# Reading a nanobody interface, swap by swap

The target, a toxin glutamine deamidase domain-containing protein from an unclassified Streptomyces (possibly one domain of it): MAGRNPNSVSGADRPLTRAEVSAITGLPWRKVGGLNVIVNNPLQWGPGARGIVGAWPSKGVGHYFNVANIDGKVVFLDFQSGKANPAATRYRHYYLIRTN

The starting nanobody: DVQLVESGGGLVQPGGSLRLSCAASGDTFGILRMGWYRQAPGKQRELVATITLGGITNYADSVKGRFTISRDNAKNTVYLQMNSLRPEDTAVYYCNAAGLQPYSRKKDYWGQGTLVTVSS

The predicted pose of the binder on its target:
């Protein structure tokens, strides 16, 4: 359900752009080469490291999710369910913010 | 959901100081920015100060040089140090958190408010 969220509050709600997320966090996006970088960077940052991932198809609406290194394991978290599975969807463009 | 609990409000004389605190609890993983707003009687709620995850601060012109926002990321707590208080600063002060929700939505969370009264 790209671009519209059937669970959204009515009216003005819409997905945030990358620019809006960068403005809200005060942190710049870094475009990265693919999902392997999204996994490898948090491993290199060390246990306790956290980030925000933005991932887009060639056309359509992208997705944001958290990435974290929890005791040497990289996990993907959505903001309510606690997990995301980016391997189930093939994105073309990946962006990363390190948040700590 | 995120819960925000403010503290530190009270009565103070002009020229005095107060320190407000706001502790965030619950699903805090998605919080992107925290801040303080205030509402004086008969007025609309207005921005006082914000601090982003990256530590970037923003202040209303009326409080620059007198108020300082800071953040303790380990405790998910934001502070507002208010110096050189004036009667015009009298208001209910609300903590705000902007969080990222599923499907890339933004949600704002609000505390219940803490009253600051600046009077002789």
């Amino acid at each position: 359900m790209a671009g519209r969220n059937p669970n959204s509050v009515s009216g003005a709600d819409r997905p945030l752009t990358r620019a809006e997320v960068s403005a809200i966090t005060g942190l710049p996006w870094r475009k990265v080469g693919g999902l392997n970088v999204i996994v490898n960077n948090p491993l290199q940052w060390g246990p306790g490291a956290r980030g925000i991932v933005g991932a887009w198809p060639s056309k359509g609406v992208g997705h944001y999710f958290n990435v974290a290194n929890i005791d040497g394991k990289v996990v993907f978290l959505d903001f309510q369910s606690g997990k995301a599975n980016p391997a189930a969807t093939r994105y073309r463009h990946y962006y990363l913010i390190r948040t700590n | 959901d995120v819960q925000l609990v403010e503290s530190g409000g009270g009565l103070v004389q002009p020229g005095g100081s107060l320190r407000l605190s706001c502790a965030a609890s619950g699903d805090t993983f998605g919080i992107l920015r925290m801040g303080w707003y205030r509402q004086a009687p008969g007025k609309q709620r207005e921005l006082v100060a914000t601090i982003t995850l990256g530590g970037i601060t923003n202040y209303a012109d009326s409080v620059k040089g007198r108020f300082t926002i800071s953040r303790d990321n380990a405790k998910n707590t934001v502070y507002l140090q208010m110096n050189s208080l004036r009667p015009e600063d009298t208001a209910v002060y609300y903590c705000n958190a902007a969080g990222l929700q599923p499907y890339s939505r933004k949600k704002d969370y609000w505390g219940q408010g803490t009253l600051v009264t600046v009077s002789s």

## The site

Residues are numbered sequentially along each chain, not by an antibody scheme. Target residues are marked "target"; all others belong to the nanobody.

CDR1 reaches the target strands at R50, N66 and L77. CDR1 and CDR2 share a helical patch at target I24 and T25. CDR3 lies along the target loop from D13 to L16 and meets target Y64, F79 and Q80. Every structure and change in binding described here is computed, and none has been measured.

## CDR1 and CDR3 near target F79 and Q80

As a variant of the starting design, F29N+G30S+K107R is predicted to be a stronger binder. F29 lay against target R50, N66 and L77, with a backbone hydrogen bond to the arginine; polar N29 has only a hydrogen bond to that residue. S30 rests on target F79, which glycine only grazed, and R107 bonds to the backbone of target N7, where lysine had no steady partner. The pose also shifts, so no single swap can take credit. All three enter the running best.

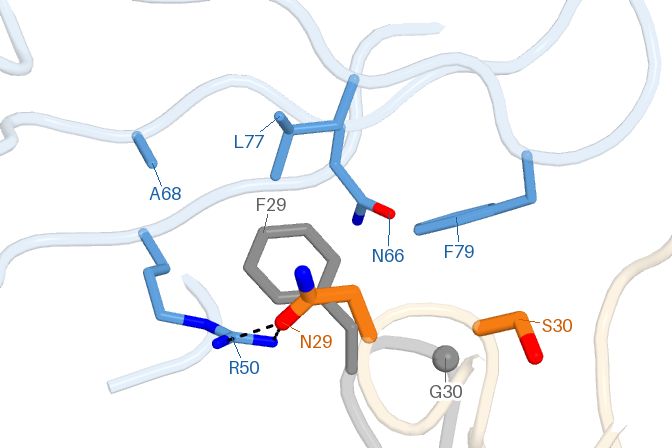
F29N and G30S near target R50, N66, L77 and F79, with old side chains gray, new ones orange and target residues blue. Here and below, any dashes link polar atoms that lie close in one sampled model; the text follows the consensus of the predictions, so the two can differ.

The Q101G variant looks, in the model, like a better binder than the running best. Q101 hydrogen-bonded to target Q80, whereas glycine only brushes target F79 and Q80, and D27 picks up the bond instead. Removing the side chain may let CDR3 settle more comfortably. The swap is kept.

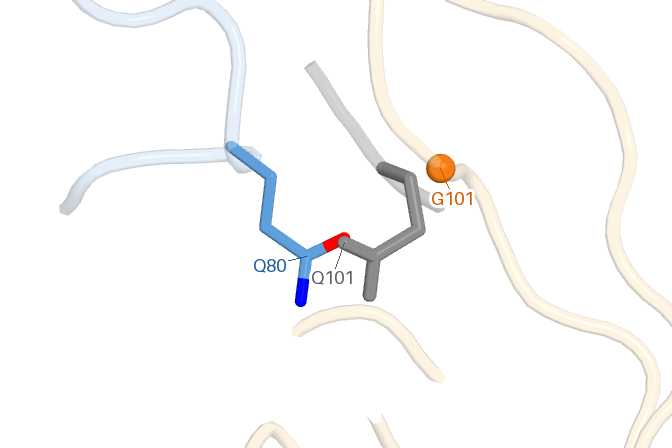
Q101G beside target Q80.

For G101L+R105G, the predicted consequence for complex formation is a large loss. Leucine restores bulk near target F79 and Q80, while glycine removes the side chain that lay along target D13 and R14. The model cannot place this variant reliably, so there are no new contacts to read. Either swap could be responsible, and neither is kept.

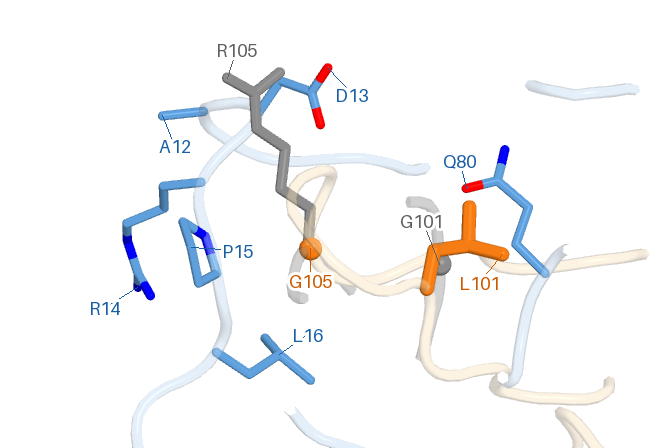
G101L and R105G with target residues A12 to L16 and Q80.

## The nonpolar surface around target L16 and I24

The prediction is that L32V greatly weakens binding. Valine touches target I24 and T25, as leucine did, but the surroundings rearrange. L100 trades target Y64 for target V21 and I52, L53 leaves target T25, and D27 loses its bond to target Q80. Leucine's shape may be what seats the neighbouring loops, and L32 stays.

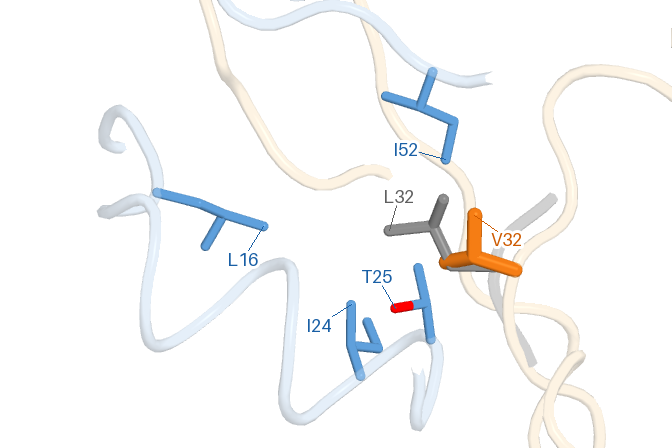
L32V among target L16, I24, T25 and I52.

Against the running best, K106L is expected to be about equally effective. Leucine covers target L16 and I24 as lysine did, suggesting that lysine's hydrocarbon stem matters more than its charge. The backbone bond to target A12 and the bond from D27 to target Q80 disappear, while T52 gains contact with target I24. K106 is retained.

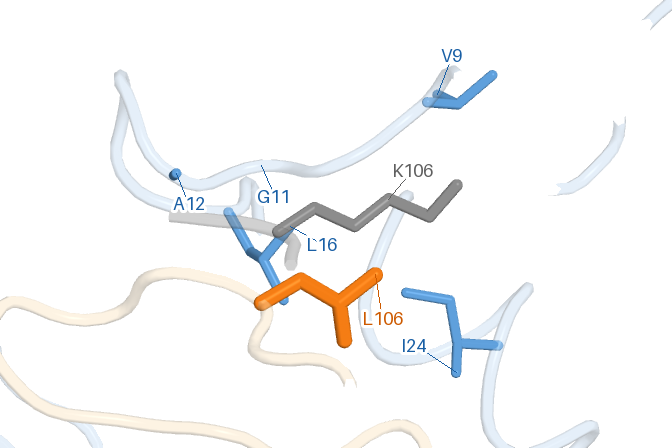
K106L near target A12, L16 and I24.

The L100V variant is modelled as a better binder than the running best. Valine gives up target Y64, keeps target L16 and F79, and adds a backbone hydrogen bond to target Q80. D27 loses its own bond to that glutamine, and T52 gains contact with target I24. A smaller nonpolar side chain plausibly lets the backbone approach more closely. V100 carries forward.

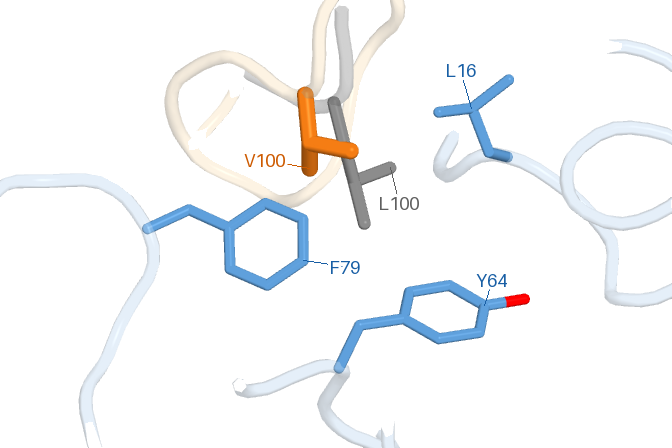
L100V among target L16, Y64 and F79.

S30T+V100Y+R107I has a predicted effect on complex formation of a plain loss. T30 still meets target F79, and I107 meets target V9 as arginine did. Tyrosine reaches target Y64 and hydrogen-bonds to target N66, but loses all of valine's contacts with target L16, F79 and Q80. Excess bulk at position 100 is the likeliest cause, though it is not isolated. The running best stands.

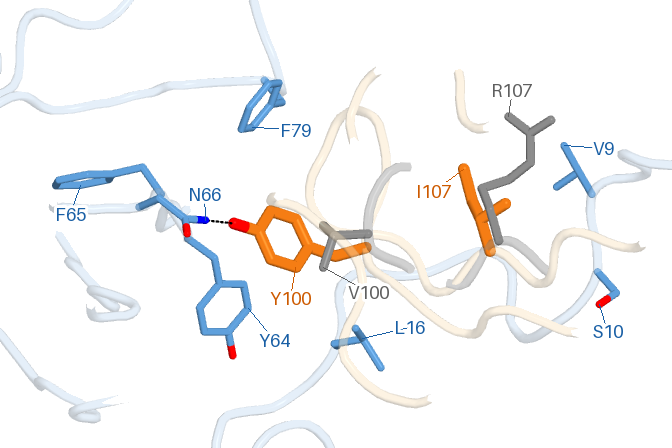
V100Y and R107I with target V9, L16, Y64, N66 and F79.

## The helical patch at target I24 and T25

The computed verdict is that R33H+L53E greatly weakens binding. R33 lay against target I24, and L53 against target T25 and T99. Histidine has less reach than arginine, and glutamate puts a charge where a nonpolar side chain sat. Both are plausible penalties, but the model finds no dependable arrangement for the complex, and the pair is dropped.

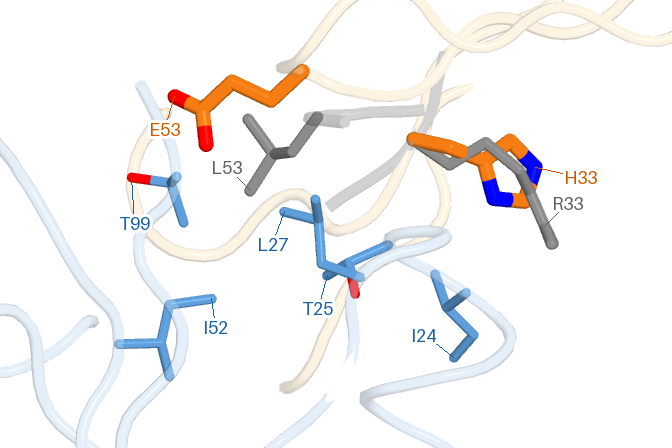
R33H and L53E, laid onto the earlier design's pose, near target I24, T25 and T99.

Relative to the running best, L32I is predicted to be a far weaker binder. Isoleucine still touches target I24 and T25, so the contacts do not explain the result. It matches leucine in size but, like valine, branches right beside the backbone. That shared shape may suit this position poorly, and leucine remains.

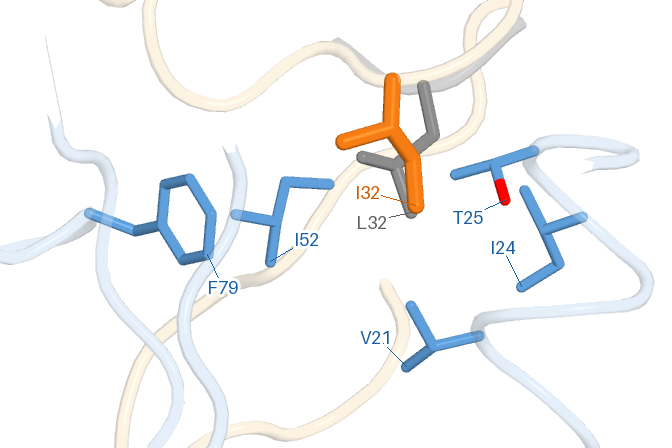
L32I among target V21, I24, T25, I52 and F79.

## The rim of the interface

The S30A variant looks neither better nor worse in the prediction. Alanine sits against target F79 just as serine does, so the hydroxyl appears dispensable. The running best keeps S30.

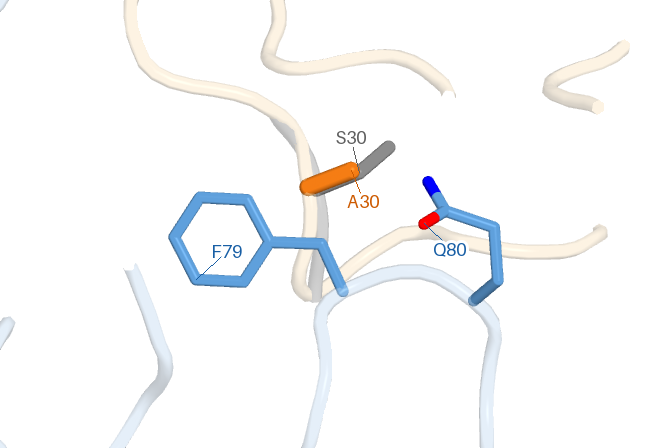
S30A beside target F79 and Q80.

For Y103P, the modelled consequence is a loss of binding. Both residues only skim target P15, and the damage appears in CDR2: T52 leaves target I24, while L53 and G54 lose their hold on target T25. Proline restricts the backbone and may reshape CDR3 enough to tilt the nanobody. Y103 stays.

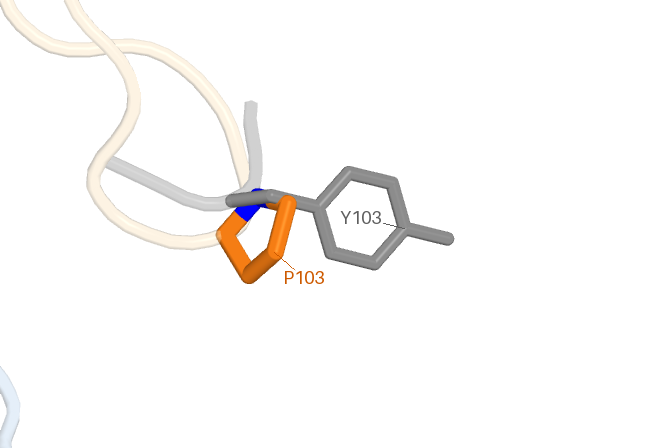
Y103P, with no target residue close enough to be drawn.

The expectation is that I56N leaves binding about unchanged. Isoleucine and asparagine each make only glancing contact with target G26, which probably leaves little for polarity to affect. The swap is not adopted.

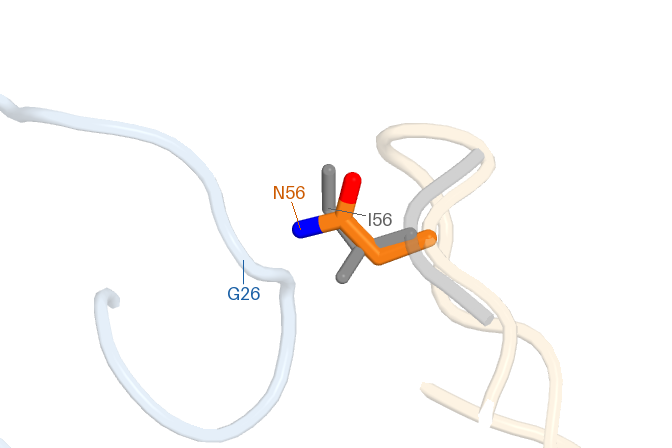
I56N beside target G26.

As a variant of the running best, I56L+R105F is computed to bind about equally well. L56 has no steady target contact. F105 lies along target D13 and R14, as arginine did, and extends to target P15. Unless the swaps offset each other, a broad side chain serves here even without a charge. Neither is carried forward.

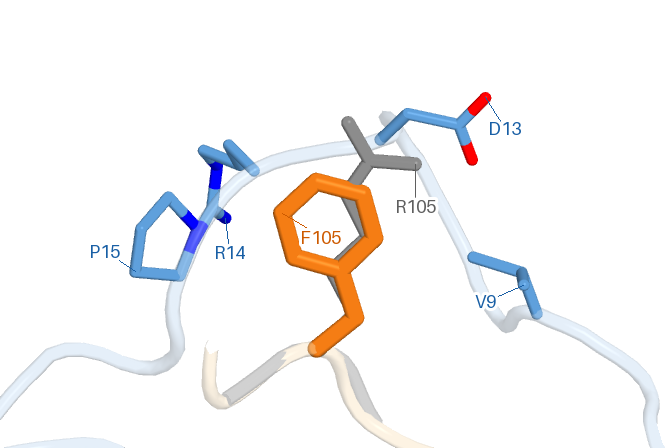
R105F near target V9, D13, R14 and P15.

## CDR2 and the flanking loops

The L53P variant looks, by prediction, like a worse binder than the running best. Leucine bridged target T25 and T99, whereas proline only grazes the latter. T52 and G54 lose their hydrogen bonds to the backbone of target T25, and T52 leaves target I24. R33 gains a bond to the backbone of target I24, and I56 reaches target L27, but these apparently cannot repay the disruption. L53 is retained.

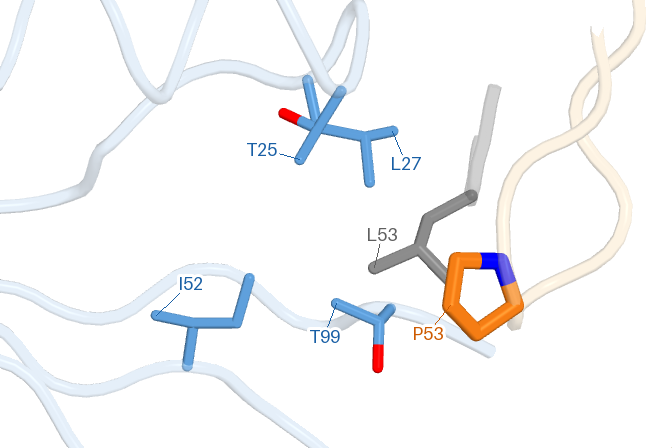
L53P near target T25, L27, I52 and T99.

For T52P+D108N, the predicted consequence for complex formation is a gain. Proline keeps contact with target T25 but gives up threonine's hydrogen bond to it and the contact with target I24. N108 skims target S8, V9 and S10, much as aspartate skimmed target N7 and S10. The contacts do not explain the gain; a stiffer CDR2 or the removal of a negative charge might. Both swaps join the running best.

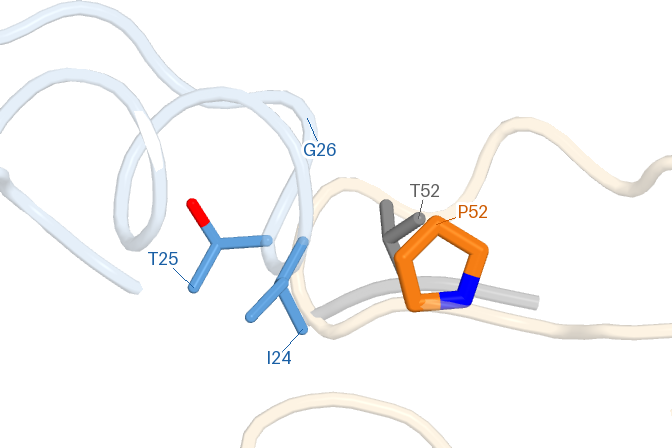
T52P beside target I24, T25 and G26.

The model suggests that D27N+G99D+Y109F weakens binding. N27 loses aspartate's contact with target Q80, D99 loses glycine's light touch on target L16, and position 109 has no steady contact before or after. V100 also loses its backbone bond to target Q80. Replacing the flexible glycine next door may be the cause, but the swaps cannot be separated. None is kept.

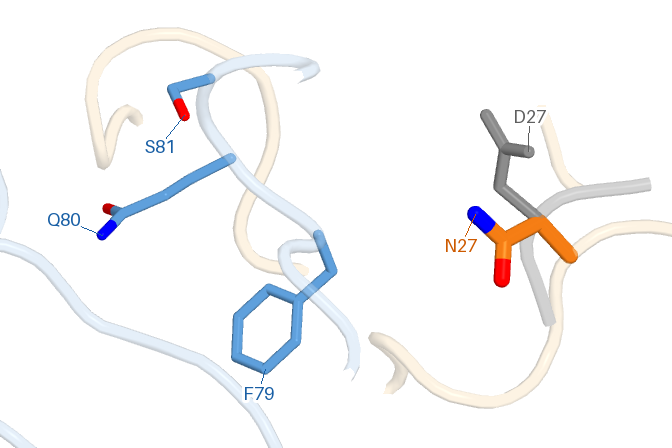
D27N near target F79, Q80 and S81.

## What this target wants

The overall best carries F29N+G30S+T52P+L100V+Q101G+K107R+D108N. Its interface is modelled with confidence, and it is predicted to bind far better than the starting design.

Its sequence: DVQLVESGGGLVQPGGSLRLSCAASGDTNSILRMGWYRQAPGKQRELVATIPLGGITNYADSVKGRFTISRDNAKNTVYLQMNSLRPEDTAVYYCNAAGVGPYSRKRNYWGQGTLVTVSS

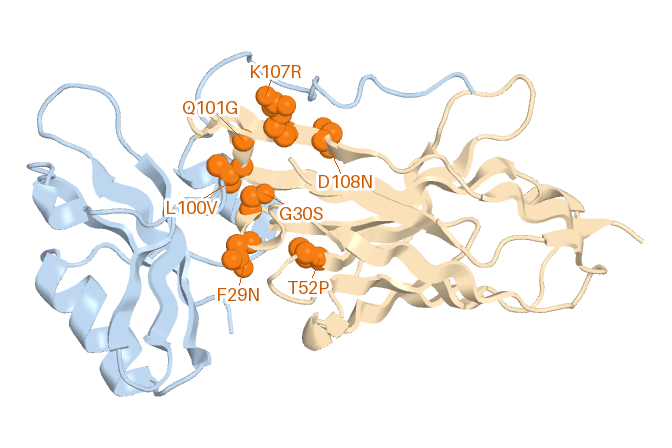
The final complex, with the target pale blue, the nanobody pale orange and the side chains that differ from the start as orange spheres.

At the helical patch, the predictions favor leucine at 32 against target I24 and T25, and leucine at 53 against target T25 and T99. R33 and the backbone bond from G54 complete this grip, and proline fits at 52, at least together with N108.

In CDR3, they favor a compact nonpolar residue at 100, covering target L16 and F79 while its backbone bonds to target Q80, followed by glycine at 101. S104 pairs its backbone with target L16, though it was never varied. Position 105 appears to suit a large side chain, with arginine forming a salt bridge to target D13 in the final model. Position 106 suits enough hydrocarbon to cover target L16 and I24.

In CDR1, N29 bonds to target R50, and serine or alanine at 30 rests on target F79. Position 56 tolerates variety.

The predictions argue against valine or isoleucine at 32 and proline at 53 or 103. They also disfavor glutamate at 53, tyrosine at 100, leucine at 101 and glycine at 105, although these were seen only alongside other swaps.